The binder covers a patch on a bacterial DUF433 domain-containing protein with a greasy middle and charged edges. Leucines, an isoleucine and a methionine offer nonpolar surface, glutamates supply negative charge, and neighboring loops present an arginine, a cysteine and a histidine.

The target sequence: MLSRISVDPEICHGKPCIKGTRIMVSLILALVEEGLNFEEIMEEYPELTVEDIKAAVRYARLIVENEEVHSLEA

The starting design, a 72-residue minibinder: SAQRELRRLMREIEAALADLRRRVEAGESAPDDVRAYRRMEAQYNRLAARPSTRNIKSLRVILIILRNLQAQ

Predicted complex (target, then binder):
């Protein structure tokens, strides 16, 4: 379940965050993209658990599953 | 080149820090964001004291975090 993700207009301007934090899902994804593993992410943000990081990835996966990918190929 | 990337990252980080500093001094930032800003500033200052292409990944992480704070 995505109960670990919250959207609160008073926190992160309504962007998806880990519940109870100001840590945006997009931040976690950007760190993964840069090559940090889960341990390195938790060193930067000790309040995060493995389950929180997985929830952020799952949130993005579900969005992609329900969206068409549009590409502007040459 | 790695040297060009290092210079670009330092310029972008410094601009982001300046923007966030203005927000913090104006009282516009949540306490957790102020703490994160101060932590990134301190880490950047340590790396900027002896610039090295070995630190490019660390600088990219700093910039990612600063961009996230700017989006708050």
């Amino acid at each position: 379940m995505l109960s670990r993700i919250s959207v609160d207009p008073e926190i992160c301007h309504g962007k998806p965050c880990i519940k109870g934090t100001r840590i945006m899902v997009s931040l976690i994804l950007a760190l993964v993209e840069e090559g940090l593993n889960f341990e390195e992410i938790m060193e930067e943000y000790p309040e995060l658990t493995v389950e929180d990081i997985k929830a952020a990835v799952r949130y993005a996966r579900l969005i992609v599953e329900n969206e068409e990918v549009h590409s502007l190929e040459a | 080149s790695a040297q060009r990337e290092l210079r670009r990252l330092m310029r972008e980080i410094e601009a982001a820090l300046a923007d966030l500093r203005r927000r913090v001094e104006a009282g516009e930032s949540a306490p957790d964001d102020v703490r994160a800003y101060r932590r990134m500033e301190a880490q950047y200052n340590r790396l900027a004291a002896r610039p090295s292409t070995r630190n490019i990944k660390s600088l990219r992480v700093i910039l990612i975090i600063l961009r996230n704070l700017q989006a708050q």

The binder's third helix makes most of the contacts. Its I64 rests on target A30, L31 and E34, its V61 on L36, its I65 on E44, and its N68 on M24 and L27. Salt bridges join binder D33, R39 and R60 to target R22, E44 and E34, respectively. Binder A30 also meets target R22, while the terminal Q72 reaches target C12, H13 and R22.

All structures and binding effects here are computed, not measured. Each candidate is built from the current lead and compared with it, beginning with the starting design.

## Candidate 1: R60→Y and I65→R

Binding after R60→Y and I65→R is predicted to be far weaker. The model cannot place this binder reliably, so only the old contacts offer clues. Tyrosine cannot keep the salt bridge to target E34, and arginine replaces a compact nonpolar side chain lying against target E44. Either swap could be responsible.

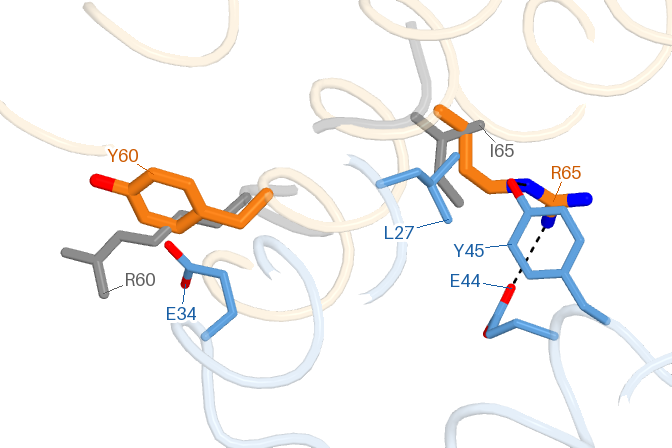
R60→Y and I65→R, with old side chains in gray, new ones in orange, and target L27, E34, E44 and Y45 in blue. Only one of the repeated predictions is pictured each time, with dashes for its possible hydrogen bonds; the text counts only contacts that most of the models share.

## Candidate 2: R60→E and N68→Q

Together, R60→E and N68→Q seem to hurt predicted binding badly, and no dependable complex emerges. Glutamate would put a negative charge beside the acidic target E34, while the longer glutamine may fit poorly against target M24 and L27. Their effects cannot be separated.

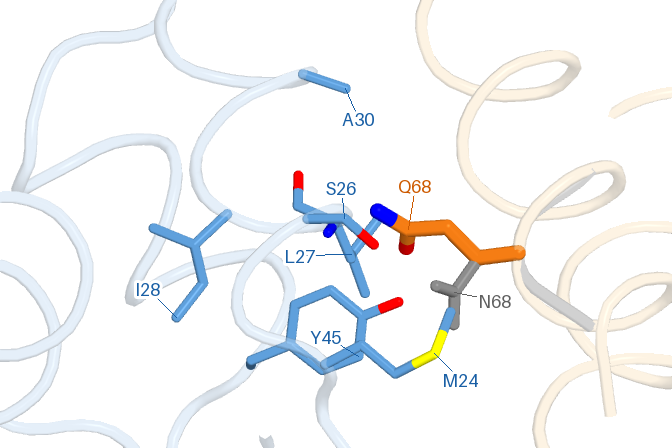
N68→Q, laid onto the lead's pose near target M24, S26 and L27.

## Candidate 3: N68→V

Should the binder carry N68→V, its affinity is expected to fall sharply. Valine might look a natural partner for target M24 and L27, yet the binder's placement becomes uncertain. Branching close to the backbone, valine may lack the shape to cover them as asparagine does.

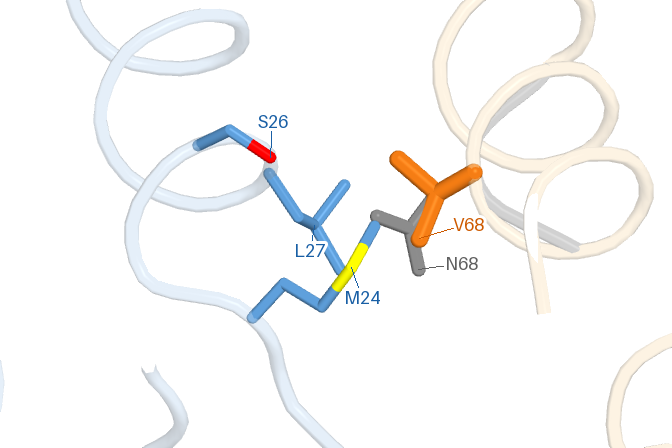
N68→V, superimposed on the lead beside target M24, S26 and L27.

## Candidate 4: Q43→E and Q72→M

Modelled binding after Q43→E and Q72→M is about the same, so neither is kept. Binder position 43 loses only a glancing contact with target E44. M72 gives up a hydrogen bond to target R22 but lies against C12, R22 and M24, and its backbone still bonds to target H13. Added packing may offset what is lost.

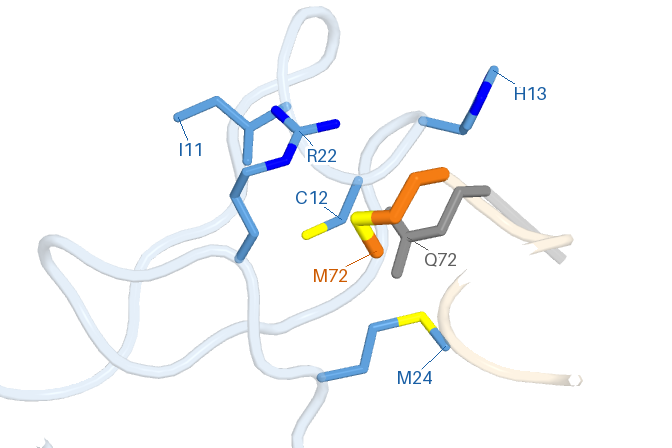
Q72→M among target I11, C12, H13, R22 and M24.

## Candidate 5: D32→Y and I64→D

The pairing of D32→Y and I64→D appears very damaging to predicted binding, leaving no trustworthy pose. Binder D32 only grazes target R22, whereas I64 sits on target A30, L31 and E34. An aspartate there would press a charge against nonpolar surface and another acid. That makes it the likelier culprit, though it is not tested alone.

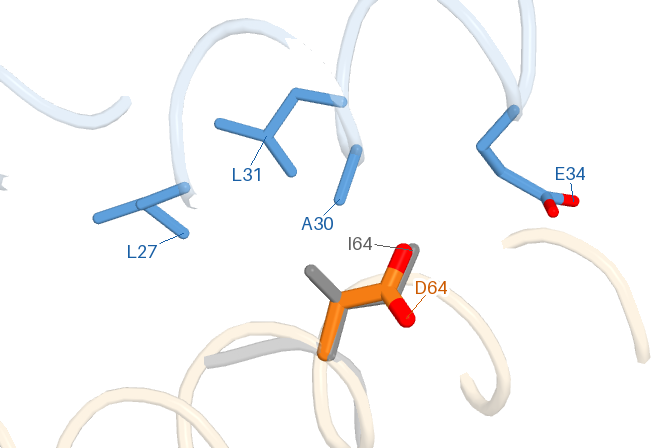
I64→D, laid onto the lead's pose by target L27, A30, L31 and E34.

## Candidate 6: K57→I and Q72→D

With K57→I and Q72→D, affinity is expected to drop steeply, and the binding geometry is unresolved. In the lead, K57 brushes target E34, G35, L36 and E40, and Q72 hydrogen-bonds to target H13 and R22. Both swaps make the binder less positive, which may suit this glutamate-rich surface poorly.

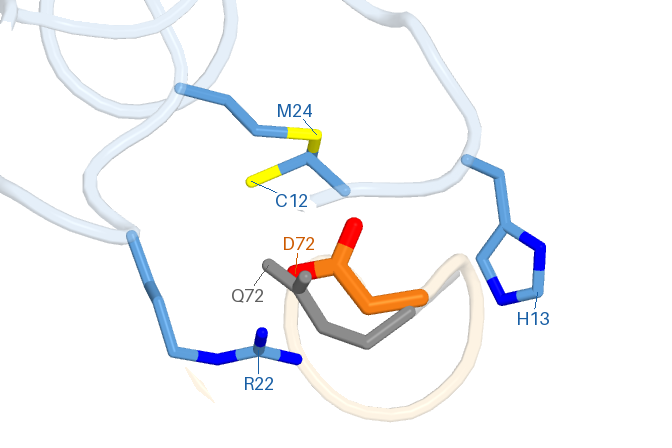
Q72→D, superimposed on the lead near target C12, H13, R22 and M24.

## Candidate 7: R39→F

Binding after R39→F is computed to be much weaker, with no convincing placement on the target. Phenylalanine has neither the charge nor the hydrogen-bond donors to replace arginine's salt bridge with target E44. As a lone swap, it suggests that this bridge is an important anchor for the binder's second helix.

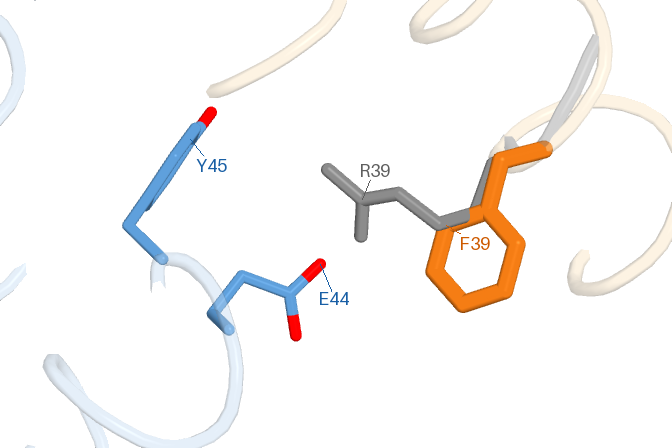
R39→F, laid onto the lead's pose beside target E44 and Y45.

## Candidate 8: N68→Y

N68→Y seems to hurt modelled binding severely. The new contacts cannot be read with any confidence, but tyrosine is much larger than asparagine, and it may be too bulky for the space over target M24 and L27.

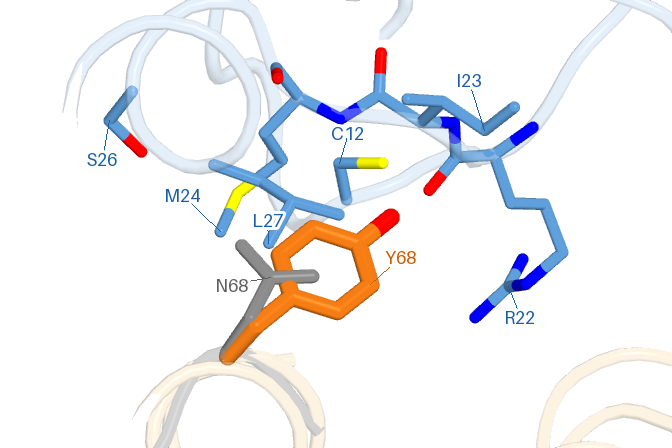
N68→Y, superimposed on the lead near target R22, I23, M24 and L27.

## Candidate 9: N68→H

Should the binder carry N68→H, its affinity is predicted to rise. Histidine keeps the packing against target M24 and L27 and adds a hydrogen bond to the backbone of target R22. Its small, flat, polar ring plausibly offers a fit that valine and tyrosine cannot. This design becomes the current lead.

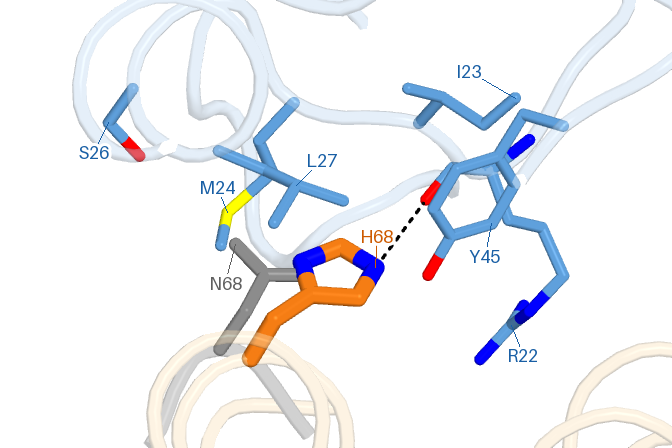
N68→H with target R22, I23, M24 and L27.

## Candidate 10: Q43→R

Predicted binding after Q43→R is stronger. In the lead, Q43 has no lasting contact with the target, but arginine forms a salt bridge to target E44, the acid that binder R39 also engages. Its reach and charge apparently outweigh the loss of packing between binder V61 and target L36. R43 joins H68 in the current lead.

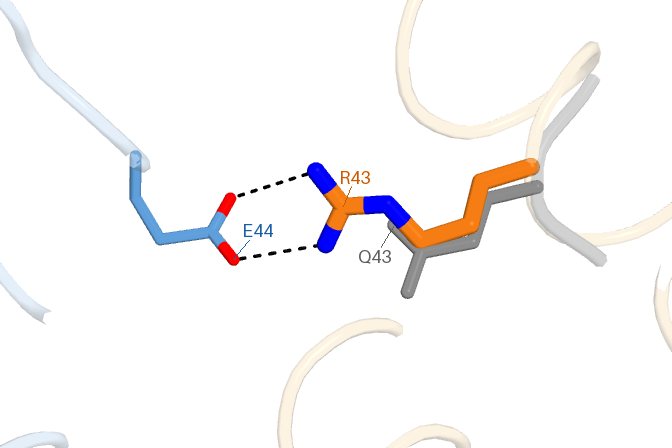
Q43→R beside target E44.

## Candidate 11: S1→G

S1→G seems not to matter for predicted binding. Neither serine nor glycine at the binder's N-terminus holds a contact with the target, and the lead keeps S1.

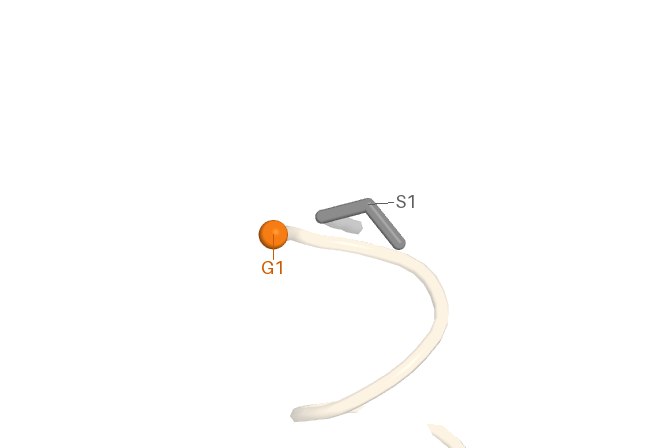
S1→G, with no target residue close enough to draw.

## Candidate 12: V34→I

If the binder carries V34→I, its affinity is expected to hold about steady. Although it follows D33 in the binder's second helix, neither side chain here steadily engages the target, so the extra carbon presumably has little to offer. V34 stays.

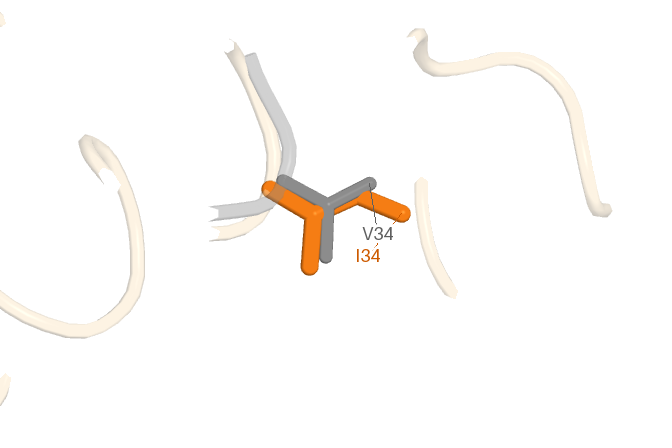
V34→I, too far from the target for any of its residues to appear.

## Candidate 13: A30→G and R43→K

Binding after A30→G and R43→K is predicted to be far weaker. Lysine preserves the salt bridge to target E44, but binder positions 30 and 33 both stop packing against target R22. Elsewhere, binder R60 regains a salt bridge to target E34 and V61 returns to target L36, without rescuing the design. Glycine may loosen the binder's loop, or lysine may be a poorer partner than arginine.

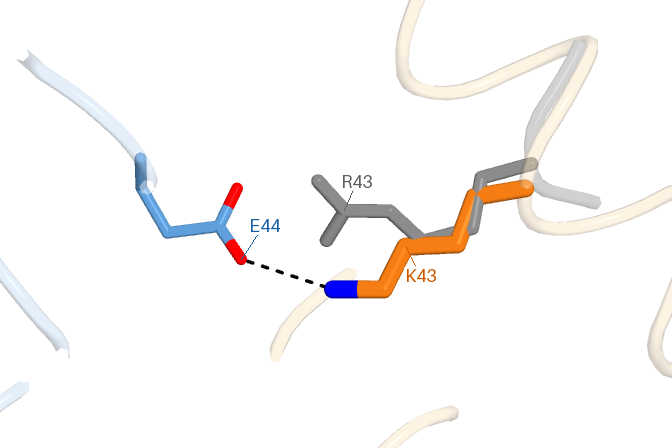
R43→K next to target E44.

## Candidate 14: A30→Q and K57→T

A30→Q with K57→T appears to hurt computed binding. Q30 still leans on target R22, but binder D33 loses its packing there. T57 skims only target E34, where lysine also reached G35 and L36. A disturbed fit around target R22, the lost positive charge, or both could explain the decline.

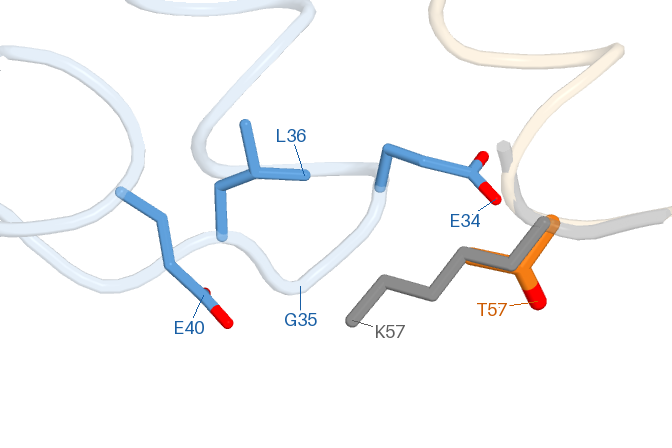
K57→T near target E34, G35, L36 and E40.

## Candidate 15: R60→I

Should the binder carry R60→I, its predicted affinity falls a long way. Isoleucine touches target E34 just as arginine does, though binder I64 loses contact with target A30. R60 makes no steady salt bridge in this lead, so its value may lie in a looser attraction to the acid or in seating the helix.

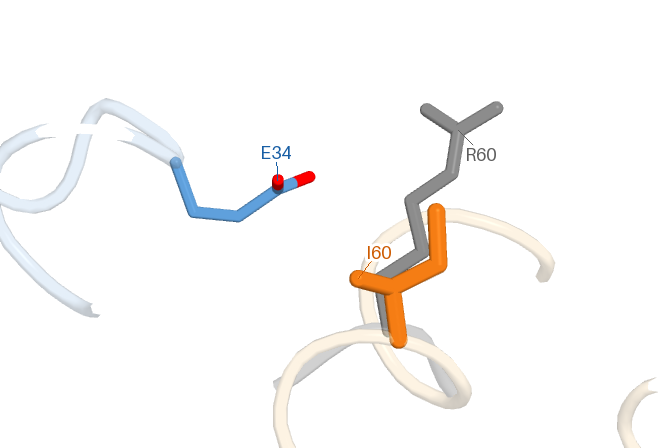
R60→I against target E34.

## Candidate 16: D32→S and Q72→T

Modelled binding after D32→S and Q72→T is stronger. S32 lightly touches target R22, where D32 had no lasting contact. T72 keeps the backbone hydrogen bond to target H13 and trades a bond to the backbone of target R22 for packing on C12. Compact threonine may suit these loops, but neither swap can claim the gain alone. Both enter the current lead.

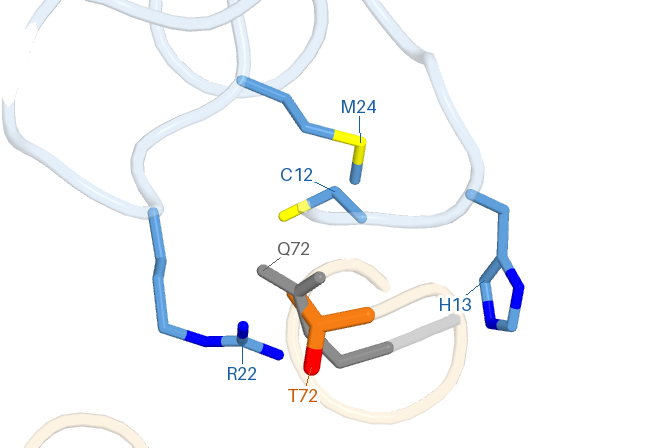
Q72→T among target C12, H13, R22 and M24.

## Candidate 17: K57→V

K57→V seems to weaken predicted binding, even though binder H68 recovers a hydrogen bond to the backbone of target R22. Valine still grazes target E34 but no longer G35 or L36. Such faint contacts explain little, and lysine may be helping through its charge near the target's acids.

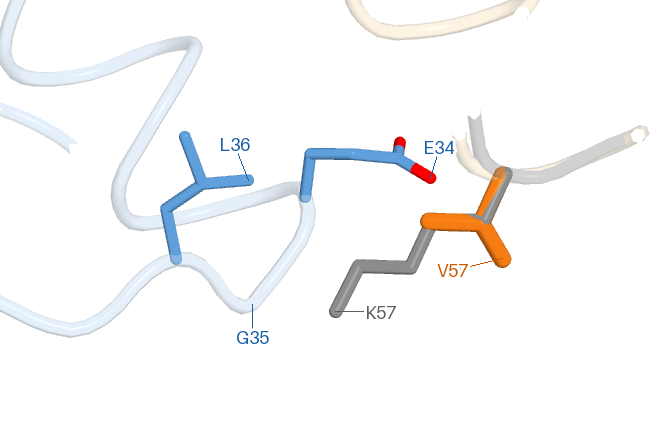
K57→V beside target E34, G35 and L36.

## Candidate 18: H68→R

With H68→R, affinity is expected to fall. Arginine gains a hydrogen bond to target S26 and stays on L27, but abandons histidine's packing against target I23 and M24. The new bond apparently does not repay that loss, and H68 stays.

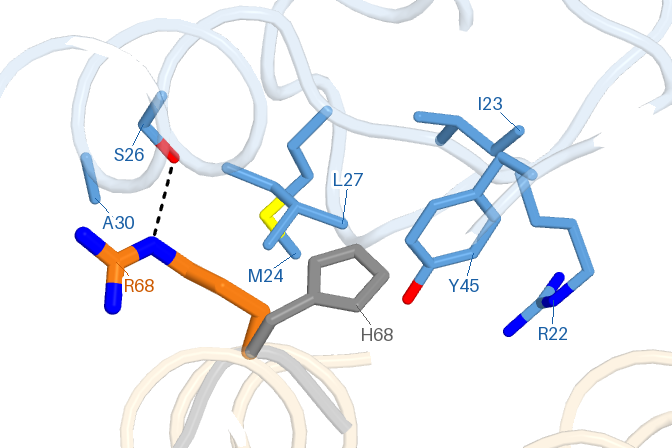
H68→R with target I23, M24, S26 and L27.

## What this target wants

The best design is candidate 16, which carries D32→S, Q43→R, N68→H and Q72→T. It is predicted to bind far better than the starting design, and its interface is modelled with confidence.

Its sequence: SAQRELRRLMREIEAALADLRRRVEAGESAPSDVRAYRRMEARYNRLAARPSTRNIKSLRVILIILRHLQAT

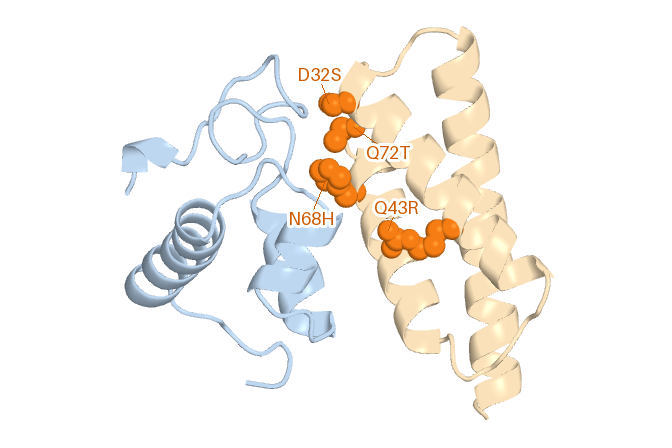
The final complex, with the target in pale blue, the binder in pale orange and side chains that differ from the start as orange spheres.

The predictions favor close packing in the middle of the site. Binder I64 covers target A30, L31 and E34, and I65 lies against target E44 and Y45. Charged replacements at both fare badly, though only in paired swaps. At binder position 68, histidine is the best residue tried, covering target I23, M24 and L27, while valine, tyrosine and arginine all fall short.

Along the acidic edge, the predictions favor long, positive side chains: binder R39 and R43 at target E44, and R60 and K57 near target E34. Nonpolar replacements at 39, 57 and 60 are best avoided, even where the existing contact looks slight.

At the target's loops, the favored design holds target R22 with the binder's small A30 and acidic D33, and both candidates that disturb this packing lose ground. Binder T72 rests on target C12 and bonds through its backbone to H13, with a predicted benefit seen only in combination with S32.